An arginine near the end of the target's last helix is the most distinctive feature of this site: long, positively charged, and within reach of both antibody chains. The target is the large ribosomal subunit protein uL23, and the binder is an antibody Fv. Every structure here is a computed model and every change in binding is a model's estimate from such structures, not a measurement; whether any of these designs really binds is unknown.

Target sequence: MSSHRVILSPRSKERALYMLDDNKLEFYVSRISTKADIRKAVQELFQVEALKVNTRITKEGKLAIVRLTPDHSAEDLSNRLGIL

Starting antibody, heavy chain then light chain: VH: QVQLVQSGAEVKKPGSSVKVSCKASGGTFRNLAISWVRQAPGQGLEWMGRILPIYGITNYAQKFQGRVTITADESTSTAYMELSSLRSEDTAVYYCASRNPSVGNDFNTFGIWGQGTMVTVSS VL: DIQMTQSPSSLSASVGDRVTITCRASQGISKYLAWYQQKPGKAPKLLIYDASTLQTGVPSRFSGSGSGTDFTFTISSLQPEDIATYYCQQYRYIPVTFGGGTKVEIK

In silico complex, binder last:
């Protein structure tokens, strides 16, 4: 699955702020995507390294929680993306 | 690879609006970040704002807040910049610019530039 | 907003000279700094990103260094085709901001 079809949208701005302290970002992802697909997509799209990917199914869709490696900052990435 | 092609030059009267288009080809549009950068004659570069098509998020420089609207149409791979209430000091070349996704540039670096669109504002 | 103070505003040098341009950010921007070259009538061209990483296809005579607030761009041996205006740009924070530019001319 190509990386541009895996990541659909960020979670709300307020929710994203709660995850930054844990070096995490949250995205709604394609329902058929695997953790490996999500890791690859995040790393290619945002030029970061992912330490861990968790997923869960919600009423609103499949949600991915991506923890970045210590060499990357979720807060810095959010600043560069303009979502803070 | 990715190319950005802009609409043609425009001559406008003060108080009017201009809408410049920027069509992307050779890549995946939603993976781009399309920024608009202007340059008045003999002057430096000035970032106006940006759209992230993947998130539909726009950000504007404070100087242009309230006068600039940046939009994107994923179906045509085209971004638009509309600047309203034009003044003579808005006379400039307007560039669209994006990261080069083939080499992994950050969203806010400009590895790919459109050819520029001259907008002249005169009475 | 991050202010980028670029110096000098212009310089003249001979072919073969080492040319140095500096850029100072009003607050820390880590390594999120790029350098651009612009020739008259043309769009800017990205030369360096992440303060020191050469963009693909850029000659090795161009280099960059620095982190935090103070950054340096160097042309190790100025060539005639390097006549241009050079800009730094920070991209750690939105809005992104450019330095005022440095016009490089041949003596």
């Amino acid at each position: 699955m190509s990386s541009h079809r895996v990541i659909l949208s960020p979670r709300s701005k307020e929710r994203a702020l709660y995850m930054l302290d844990d070096n995490k970002l949250e995205f709604y992802v394609s329902r058929i995507s695997t953790k490996a697909d999500i890791r690859k997509a995040v790393q290619e799209l945002f030029q970061v390294e992912a330490l861990k990917v968790n997923t869960r199914i919600t009423k609103e869709g499949k949600l991915a929680i991506v923890r970045l490696t210590p060499d990357h900052s979720a807060e810095d990435l959010s600043n560069r993306l303009g979502i803070l | 690879q990715v190319q950005l092609v802009q609409s043609g030059a425009e001559v406008k009267k003060p108080g009017s609006s201009v809408k410049v288009s920027c069509k992307a080809s050779g890549g995946t549009f939603r993976n781009l970040a399309i920024s608009w950068v202007r340059q008045a004659p003999g002057q430096g570069l000035e970032w106006m704002g940006r759209i992230l098509p993947i998130y539909g998020i726009t950000n504007y420089a404070q100087k242009f807040q309230g006068r600039v609207t940046i939009t994107a149409d994923e179906s045509t791979s085209t971004a638009y910049m509309e600047l309203s209430s034009l003044r003579s000091e808005d006379t400039a070349v307007y560039y669209c610019a994006s990261r080069n996704p083939s080499v992994g540039n950050d969203f806010n670096t400009f590895g790919i530039w459109g050819q520029g669109t001259m907008v002249t504002v005169s009475s | 907003d991050i202010q980028m103070t670029q110096s000098p505003s212009s310089l003249s040098a001979s072919v073969g000279d080492r040319v140095t341009i500096t850029c100072r950010a009003s607050q820390g921007i880590s390594k999120y700094l790029a350098w651009y070259q612009q020739k008259p009538g043309k769009a800017p061209k990205l030369l360096i990103y992440d303060a020191s990483t050469l963009q693909t296809g850029v000659p090795s005579r161009f280099s960059g260094s620095g982190s935090g607030t103070d950054f340096t761009f160097t042309i190790s041996s100025l060539q005639p085709e390097d006549i241009a205006t050079y800009y730094c740009q920070q991209y750690r924070y939105i809005p992104v901001t450019f330095g005022g530019g440095t016009k490089v001319e041949i003596k």

Residues are numbered sequentially along each chain as shown. The arginine is target Arg80. In the starting model, heavy-chain Asp106 forms a salt bridge with it, light-chain Tyr32 hydrogen-bonds and packs against it, and heavy-chain Arg50 and Asn108 hydrogen-bond to its backbone. Nearby, light-chain Arg92 pairs with target Asp76. Across the site, heavy-chain Ile54 and Tyr55 lie against a greasier patch that includes target Leu45, Phe46 and Pro10. The starting antibody is the first reference; each step below is compared with the reference of that moment.

What happens when both side chains facing Arg80 change, with heavy-chain D106R in CDR-H3 and light-chain Y32F in CDR-L1?

Result: predicted binding is reduced, so the reference stays. Asp106 loses its salt bridge with Arg80 and Tyr32 its hydrogen bond, and the model finds no reliable placement for either replacement. A likely reason is charge, since Arg106 would bring a second positive group towards Arg80. The pair is tested together, so the shares cannot be separated.

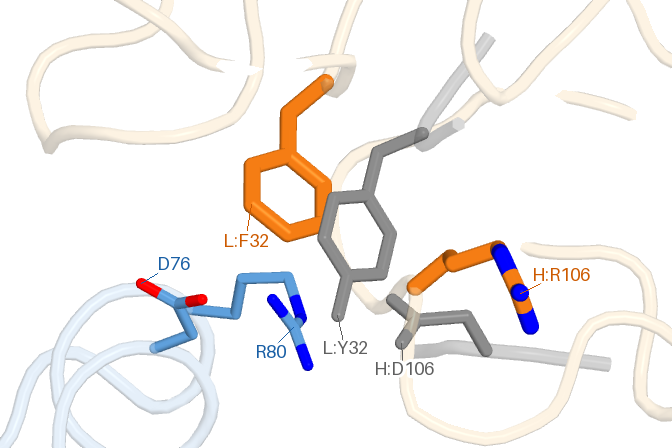
Light-chain Y32F and heavy-chain D106R near target Asp76 and Arg80, with the old side chains gray, the new ones orange and the target's residues blue. These views use one predicted model apiece and draw its polar contacts as dashes; the text follows the consensus of the predictions, so the two can differ.

Next, two CDR-H2 neighbours are trimmed slightly: heavy-chain I54V and Y55F. Does the greasy patch notice?

Result: the modelled interaction gets stronger, and this double mutant becomes the reference. Tyr55 packs on target Ser9, Pro10 and Phe46; Phe55 keeps those contacts and adds Ile7, Leu8 and Phe27. Val54 still packs on Leu45, while its backbone gains a hydrogen bond to Arg5. Losing a polar hydroxyl probably suits the largely nonpolar surroundings of position 55, though the two substitutions share the credit.

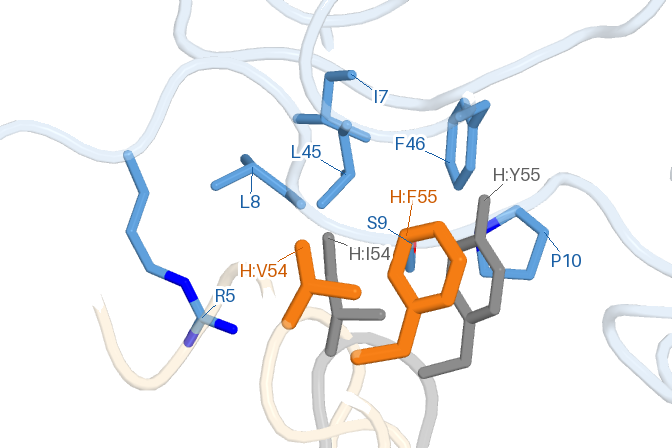
Heavy-chain Y55F and I54V beside target residues Arg5, Ile7, Leu8, Ser9, Pro10, Leu45 and Phe46.

Heavy-chain Arg30, in CDR-H1, sits close to target Arg5, a like charge. What does the shorter, neutral R30N do?

Result: predicted binding is unchanged, and the reference stays. Arg30 packs on Arg5 and hydrogen-bonds to the backbone of Ile7; Asn30 gives up both and only grazes Leu45. Asn59's hydrogen bond to the backbone of Gly82 also disappears. Relief from the like charge may offset these losses.

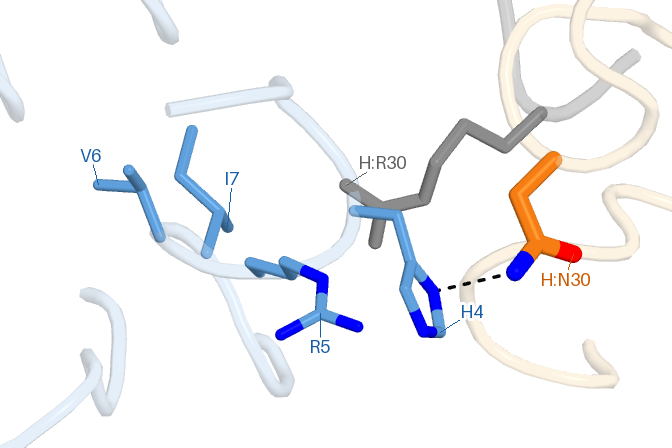
Heavy-chain R30N near target His4, Arg5, Val6 and Ile7.

Would an aromatic side chain at the same position, heavy-chain R30Y, fare differently?

Result: this substitution also leaves the prediction level with the reference, which is kept. Tyr30 hydrogen-bonds to the backbone of His4 and Ile7 and packs on His4, while heavy-chain Glu74 gains a salt bridge with Arg5. New contacts replace old ones without a net gain, which suggests that this edge tolerates quite different side chains.

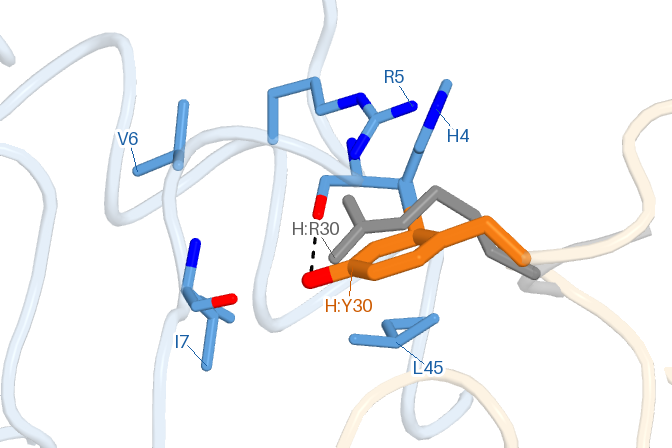
Heavy-chain R30Y near target His4, Arg5, Val6, Ile7 and Leu45.

The following step returns to the arginine end of the site, combining heavy-chain R50I in CDR-H2 with D106Y in CDR-H3. Can uncharged side chains serve there?

Result: predicted binding is greatly reduced, and the reference stays. Arg50 hydrogen-bonds to the backbone of Arg80 and Leu81, and Asp106 pairs with Arg80's charge. Neither new residue is placed with confidence. Isoleucine's side chain cannot hydrogen-bond and tyrosine carries no negative charge, so both losses plausibly matter, but their shares are unknown.

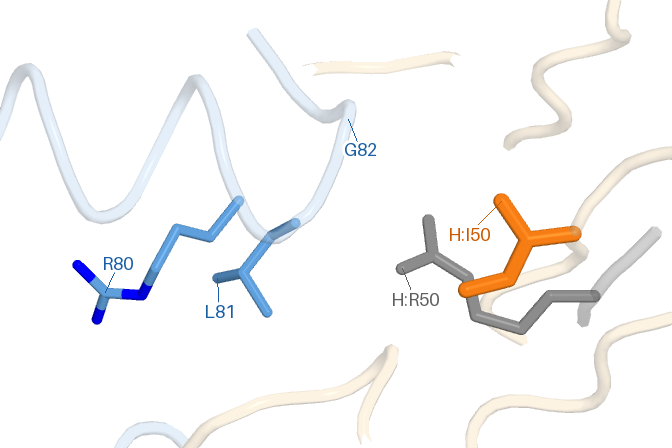
Heavy-chain R50I near target Arg80, Leu81 and Gly82.

What if a charge enters the greasy patch, through heavy-chain F55R alone?

Result: the substitution is predicted to impair binding severely, and it is not carried forward. Phe55 packs on Ile7, Leu8, Ser9, Pro10, Phe27 and Phe46; Arg55 has no dependable modelled position. The probable reason is polarity: a charged group is poorly suited to a mostly nonpolar pocket.

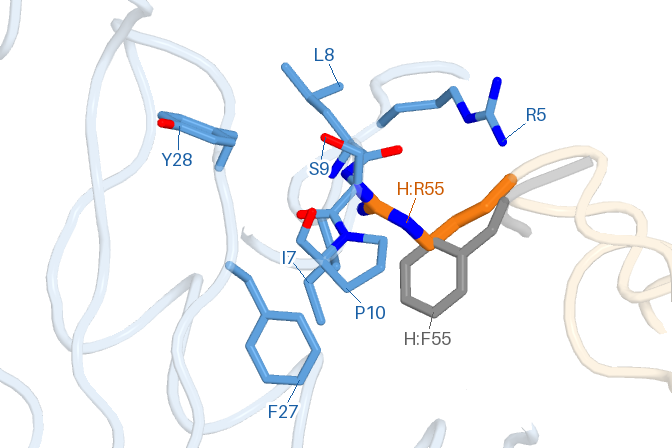
Heavy-chain F55R, laid onto the earlier design's pose, near target Arg5, Ile7, Leu8, Ser9, Pro10, Phe27 and Tyr28.

Heavy-chain Pro53, two positions earlier in CDR-H2, has only a marginal contact with target Arg5. Does an acidic residue, P53D, take advantage of that positive neighbour?

Result: predicted binding is unchanged, so the reference remains. Asp53 makes no lasting contact with the target, and Arg30 loses its hydrogen bond to the backbone of Ile7. Opposite charge nearby is apparently not enough when no salt bridge forms.

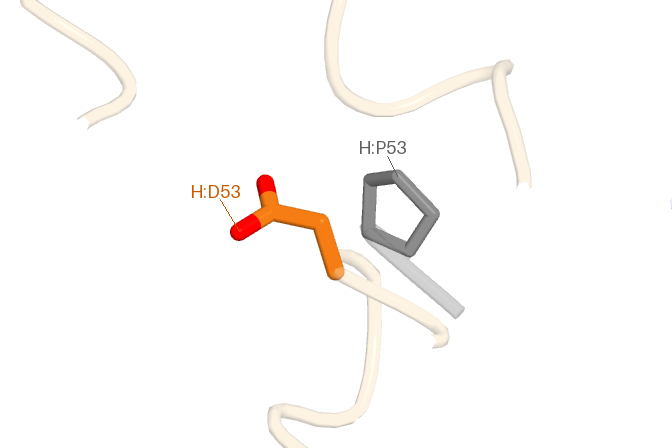
Heavy-chain P53D, with no target residue close enough to be drawn.

Now heavy-chain D106N and light-chain Y32W are combined. Can a neutral relative of aspartate and a larger aromatic hold Arg80?

Result: the modelled interaction becomes far weaker, and the reference stays. The salt bridge from Asp106 goes, as do Tyr32's hydrogen bond to Arg80 and its packing on Asp76 and Arg80; both replacements are placed uncertainly. Asparagine resembles aspartate in size but lacks its charge, which probably contributes. This pair alone cannot show how much is due to tryptophan.

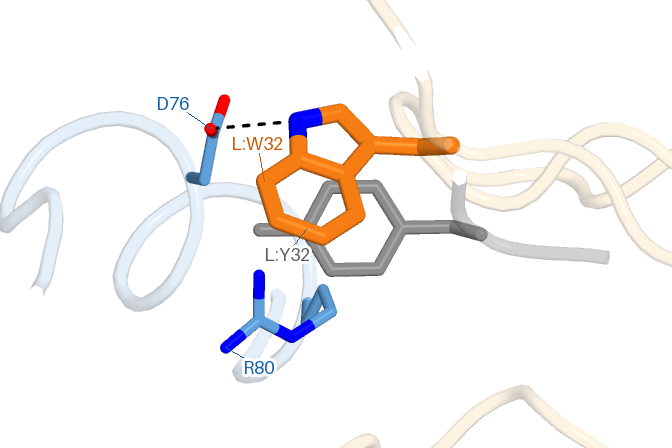
Light-chain Y32W near target Asp76 and Arg80.

Heavy-chain Asn108, in CDR-H3, hydrogen-bonds to the backbone of Arg80. Is broad aromatic packing, through N108W, a fair exchange?

Result: predicted binding is reduced, and the reference is kept. Trp108 packs on Arg80 but loses the hydrogen bond. Elsewhere, Asn59 lets go of Gly82's backbone and light-chain Tyr93 no longer packs on Asn79. Tryptophan's bulk may disturb these neighbours.

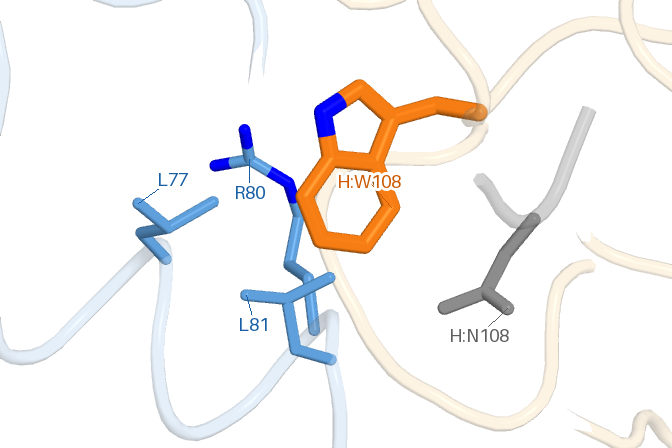
Heavy-chain N108W near target Leu77, Arg80 and Leu81.

What follows when heavy-chain F55S shrinks the residue in the greasy patch while G104V enlarges one in CDR-H3?

Result: binding is predicted to be much poorer, and neither substitution is retained. Phe55's wide packing gives way to slight contact between Ser55 and Pro10, Arg11 and Ser12. Gly104 barely meets Gln47, and Val104 has no lasting contact. The whole antibody shifts: Arg50 loses its hydrogen bond to Arg80's backbone, and Leu52 moves from Leu81 to Pro10. Small, polar serine probably fills the patch poorly, though the part played by G104V is unresolved.

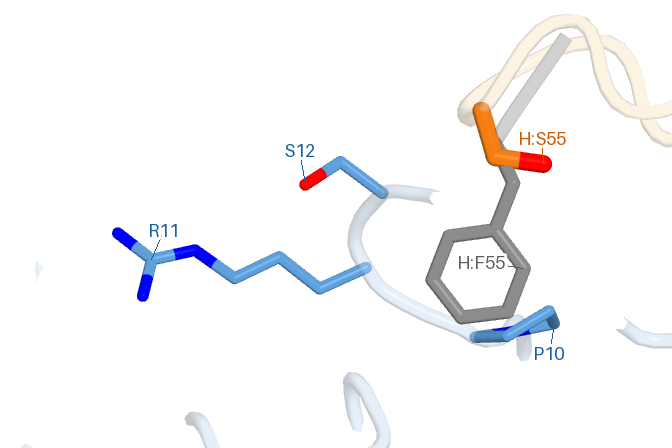
Heavy-chain F55S near target Pro10, Arg11 and Ser12, with the old binder laid onto the new pose.

Another pair joins heavy-chain N59A in CDR-H2 to D106Y in CDR-H3. How does the interface respond?

Result: predicted binding falls sharply, leaving the reference in place. Asn59 loses its hydrogen bond to the backbone of Gly82, Asp106 loses its salt bridge with Arg80, and the model is unsure where either new side chain goes. Alanine cannot make the side-chain hydrogen bond and tyrosine cannot supply the charge; either loss, or both, may be responsible.

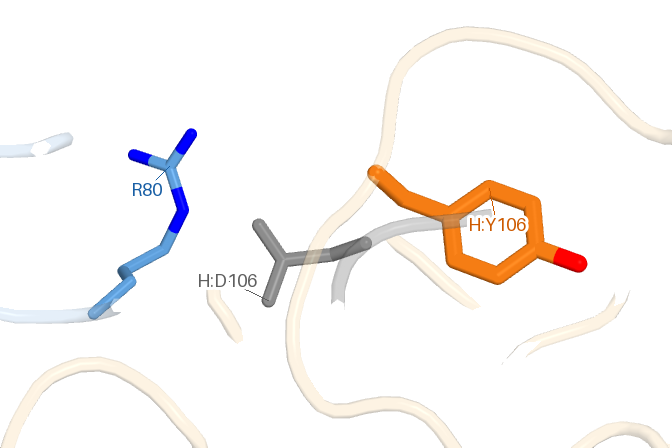
Heavy-chain D106Y, laid onto the earlier design's pose, near target Arg80.

Two quieter positions change next: heavy-chain I57L in CDR-H2 and N105A in CDR-H3. Can they matter?

Result: predicted binding is improved, and the pair joins the reference. Ile57 packs on Pro10, whereas Leu57 lies lightly near Leu81 and Ile83; Asn105 has no lasting contact, and Ala105 only skims Gln47. Around them, Asn31 now packs on Leu45 and Arg99 engages Gln47, while Leu52's packing on Leu81 and some Leu45 contacts are lost. These mixed changes do not clearly explain the gain, nor which substitution brings it.

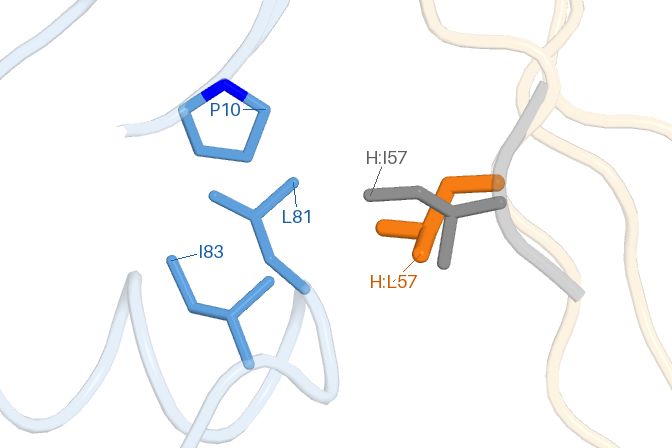
Heavy-chain I57L near target Pro10, Leu81 and Ile83.

How does the updated reference take heavy-chain R99H in CDR-H3 together with light-chain Y32E?

Result: the modelled interaction gets much weaker, and both are set aside. Arg99 hydrogen-bonds to and packs on Gln47; His99 keeps only slight contact. Tyr32 hydrogen-bonds to Asp76 and packs on Asp76 and Arg80, whereas Glu32 places a negative charge near negative Asp76. Repulsion there is a reasonable partial explanation.

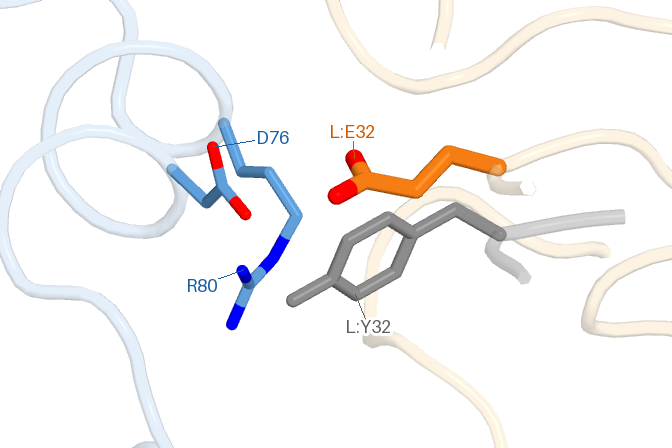
Light-chain Y32E near target Asp76 and Arg80.

Could extra contact from heavy-chain L57Y make up for losing a long side chain through R99T?

Result: predicted binding is strongly reduced, so the reference is untouched. Tyr57 gains a hydrogen bond to Gly82's backbone and packs on Gly82 and Ile83, but Thr99 has no steady contact where Arg99 held Gln47. The shorter side chain may simply not reach, though a cost from Tyr57 cannot be excluded.

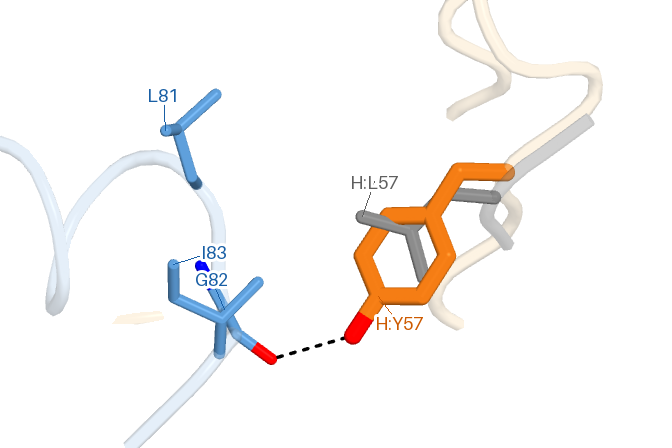
Heavy-chain L57Y near target Leu81, Gly82 and Ile83.

Heavy-chain position 53 comes up again, this time with a greasy residue, P53L. Does it behave like the acidic version?

Result: no; the modelled interaction gets stronger, and Leu53 enters the reference. Its own contact is slight, a brush with Arg5. Neighbouring Val54, however, now packs on Ile7 and Phe46. The benefit may therefore be indirect, but the contacts do not settle how it arises.

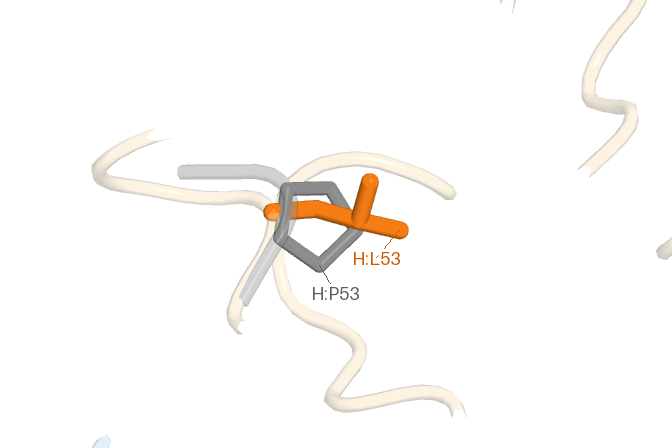
Heavy-chain P53L, with no target residue close enough to be drawn.

In CDR-L3, light-chain Arg92 forms a salt bridge with target Asp76. Can R92Y replace it with hydrogen bonds and packing?

Result: it is predicted to impair binding, and the reference stays. Tyr92 hydrogen-bonds to Asp76 and Asn79 and packs on Asp76, yet the salt bridge is gone. Losing the positive charge opposite Asp76 is the likeliest cost.

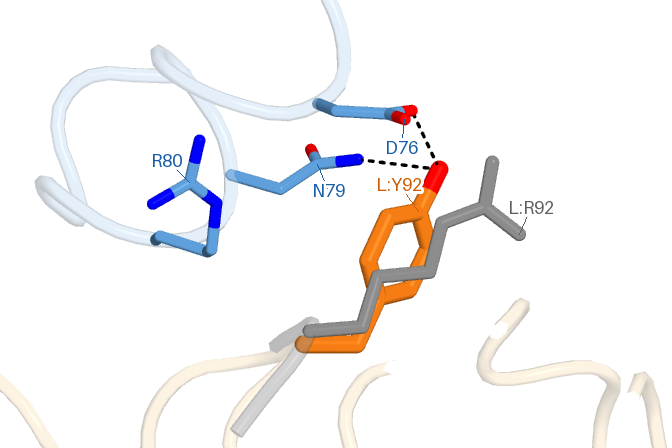
Light-chain R92Y near target Asp76, Asn79 and Arg80.

What does light-chain Y32W do by itself, with Asp106 intact?

Result: predicted binding is reduced, and tyrosine is kept. Tyr32 hydrogen-bonds to Asp76 and Arg80 and packs on both; Trp32 packs only on Arg80. Arg30 regains a hydrogen bond to Ile7's backbone, but Val54's backbone loses its bond to Arg5. More aromatic surface probably does not repay the lost polar contacts.

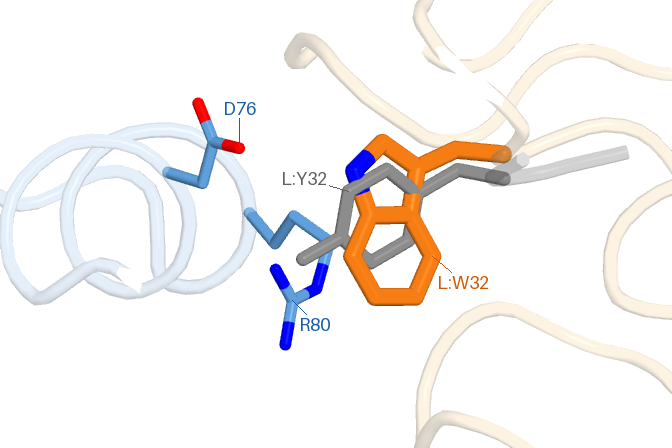
Light-chain Y32W near target Asp76 and Arg80.

Finally, heavy-chain L52I swaps one greasy CDR-H2 residue for another of equal size. Is it neutral?

Result: no, predicted binding is reduced, and Leu52 remains. Ile52 packs on Leu81, which Leu52 only lightly meets, but Val54 loses Phe46 and Arg99 exchanges its Gln47 contacts for a hydrogen bond to Leu45's backbone. The different branching may upset these neighbours.

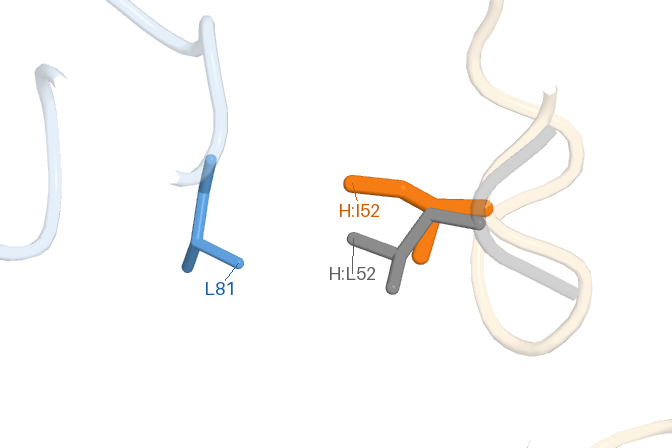
Heavy-chain L52I near target Leu81.

The best design overall is the reference left standing, which carries heavy-chain P53L, I54V, Y55F, I57L and N105A; its predicted binding is far better than the starting antibody's.

Final antibody, heavy chain then light chain: VH: QVQLVQSGAEVKKPGSSVKVSCKASGGTFRNLAISWVRQAPGQGLEWMGRILLVFGLTNYAQKFQGRVTITADESTSTAYMELSSLRSEDTAVYYCASRNPSVGADFNTFGIWGQGTMVTVSS VL: DIQMTQSPSSLSASVGDRVTITCRASQGISKYLAWYQQKPGKAPKLLIYDASTLQTGVPSRFSGSGSGTDFTFTISSLQPEDIATYYCQQYRYIPVTFGGGTKVEIK

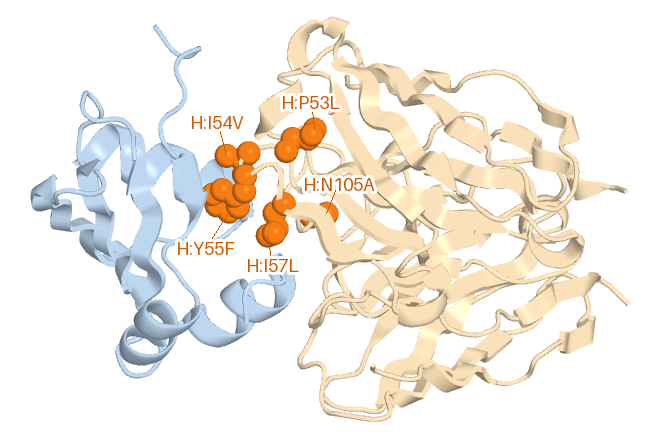
The whole final complex, with the target pale blue, the binder pale orange, and the side chains that differ from the start shown as orange spheres.

What does this target want from a binder? The predictions favor a nonpolar aromatic at heavy-chain position 55, set among Ile7, Leu8, Pro10, Phe27 and Phe46; arginine there is strongly disfavored, and serine fails in a pair. Around Arg80, they favor keeping acidic Asp106, although every replacement is tested alongside another change. Light-chain Tyr32 looks best as tyrosine, which can both pack and hydrogen-bond, and a negative charge facing Asp76 looks unwise. Light-chain Arg92 suits that same aspartate through its positive charge.

Heavy-chain Asn108 is favored over bulky tryptophan, and side chains that can hydrogen-bond to the target's backbone seem worth keeping at Arg50 and Asn59, with less certainty because their losses come in pairs. Arg99 also appears useful beside Gln47, again without an isolated test. Position 30 is forgiving. Positions 52 and 53 show that even side chains with slight contact can matter: leucine is favored at both, perhaps through its effect on neighbours. Above all, the predictions advise against trading a well-matched charge or hydrogen bond for mere bulk.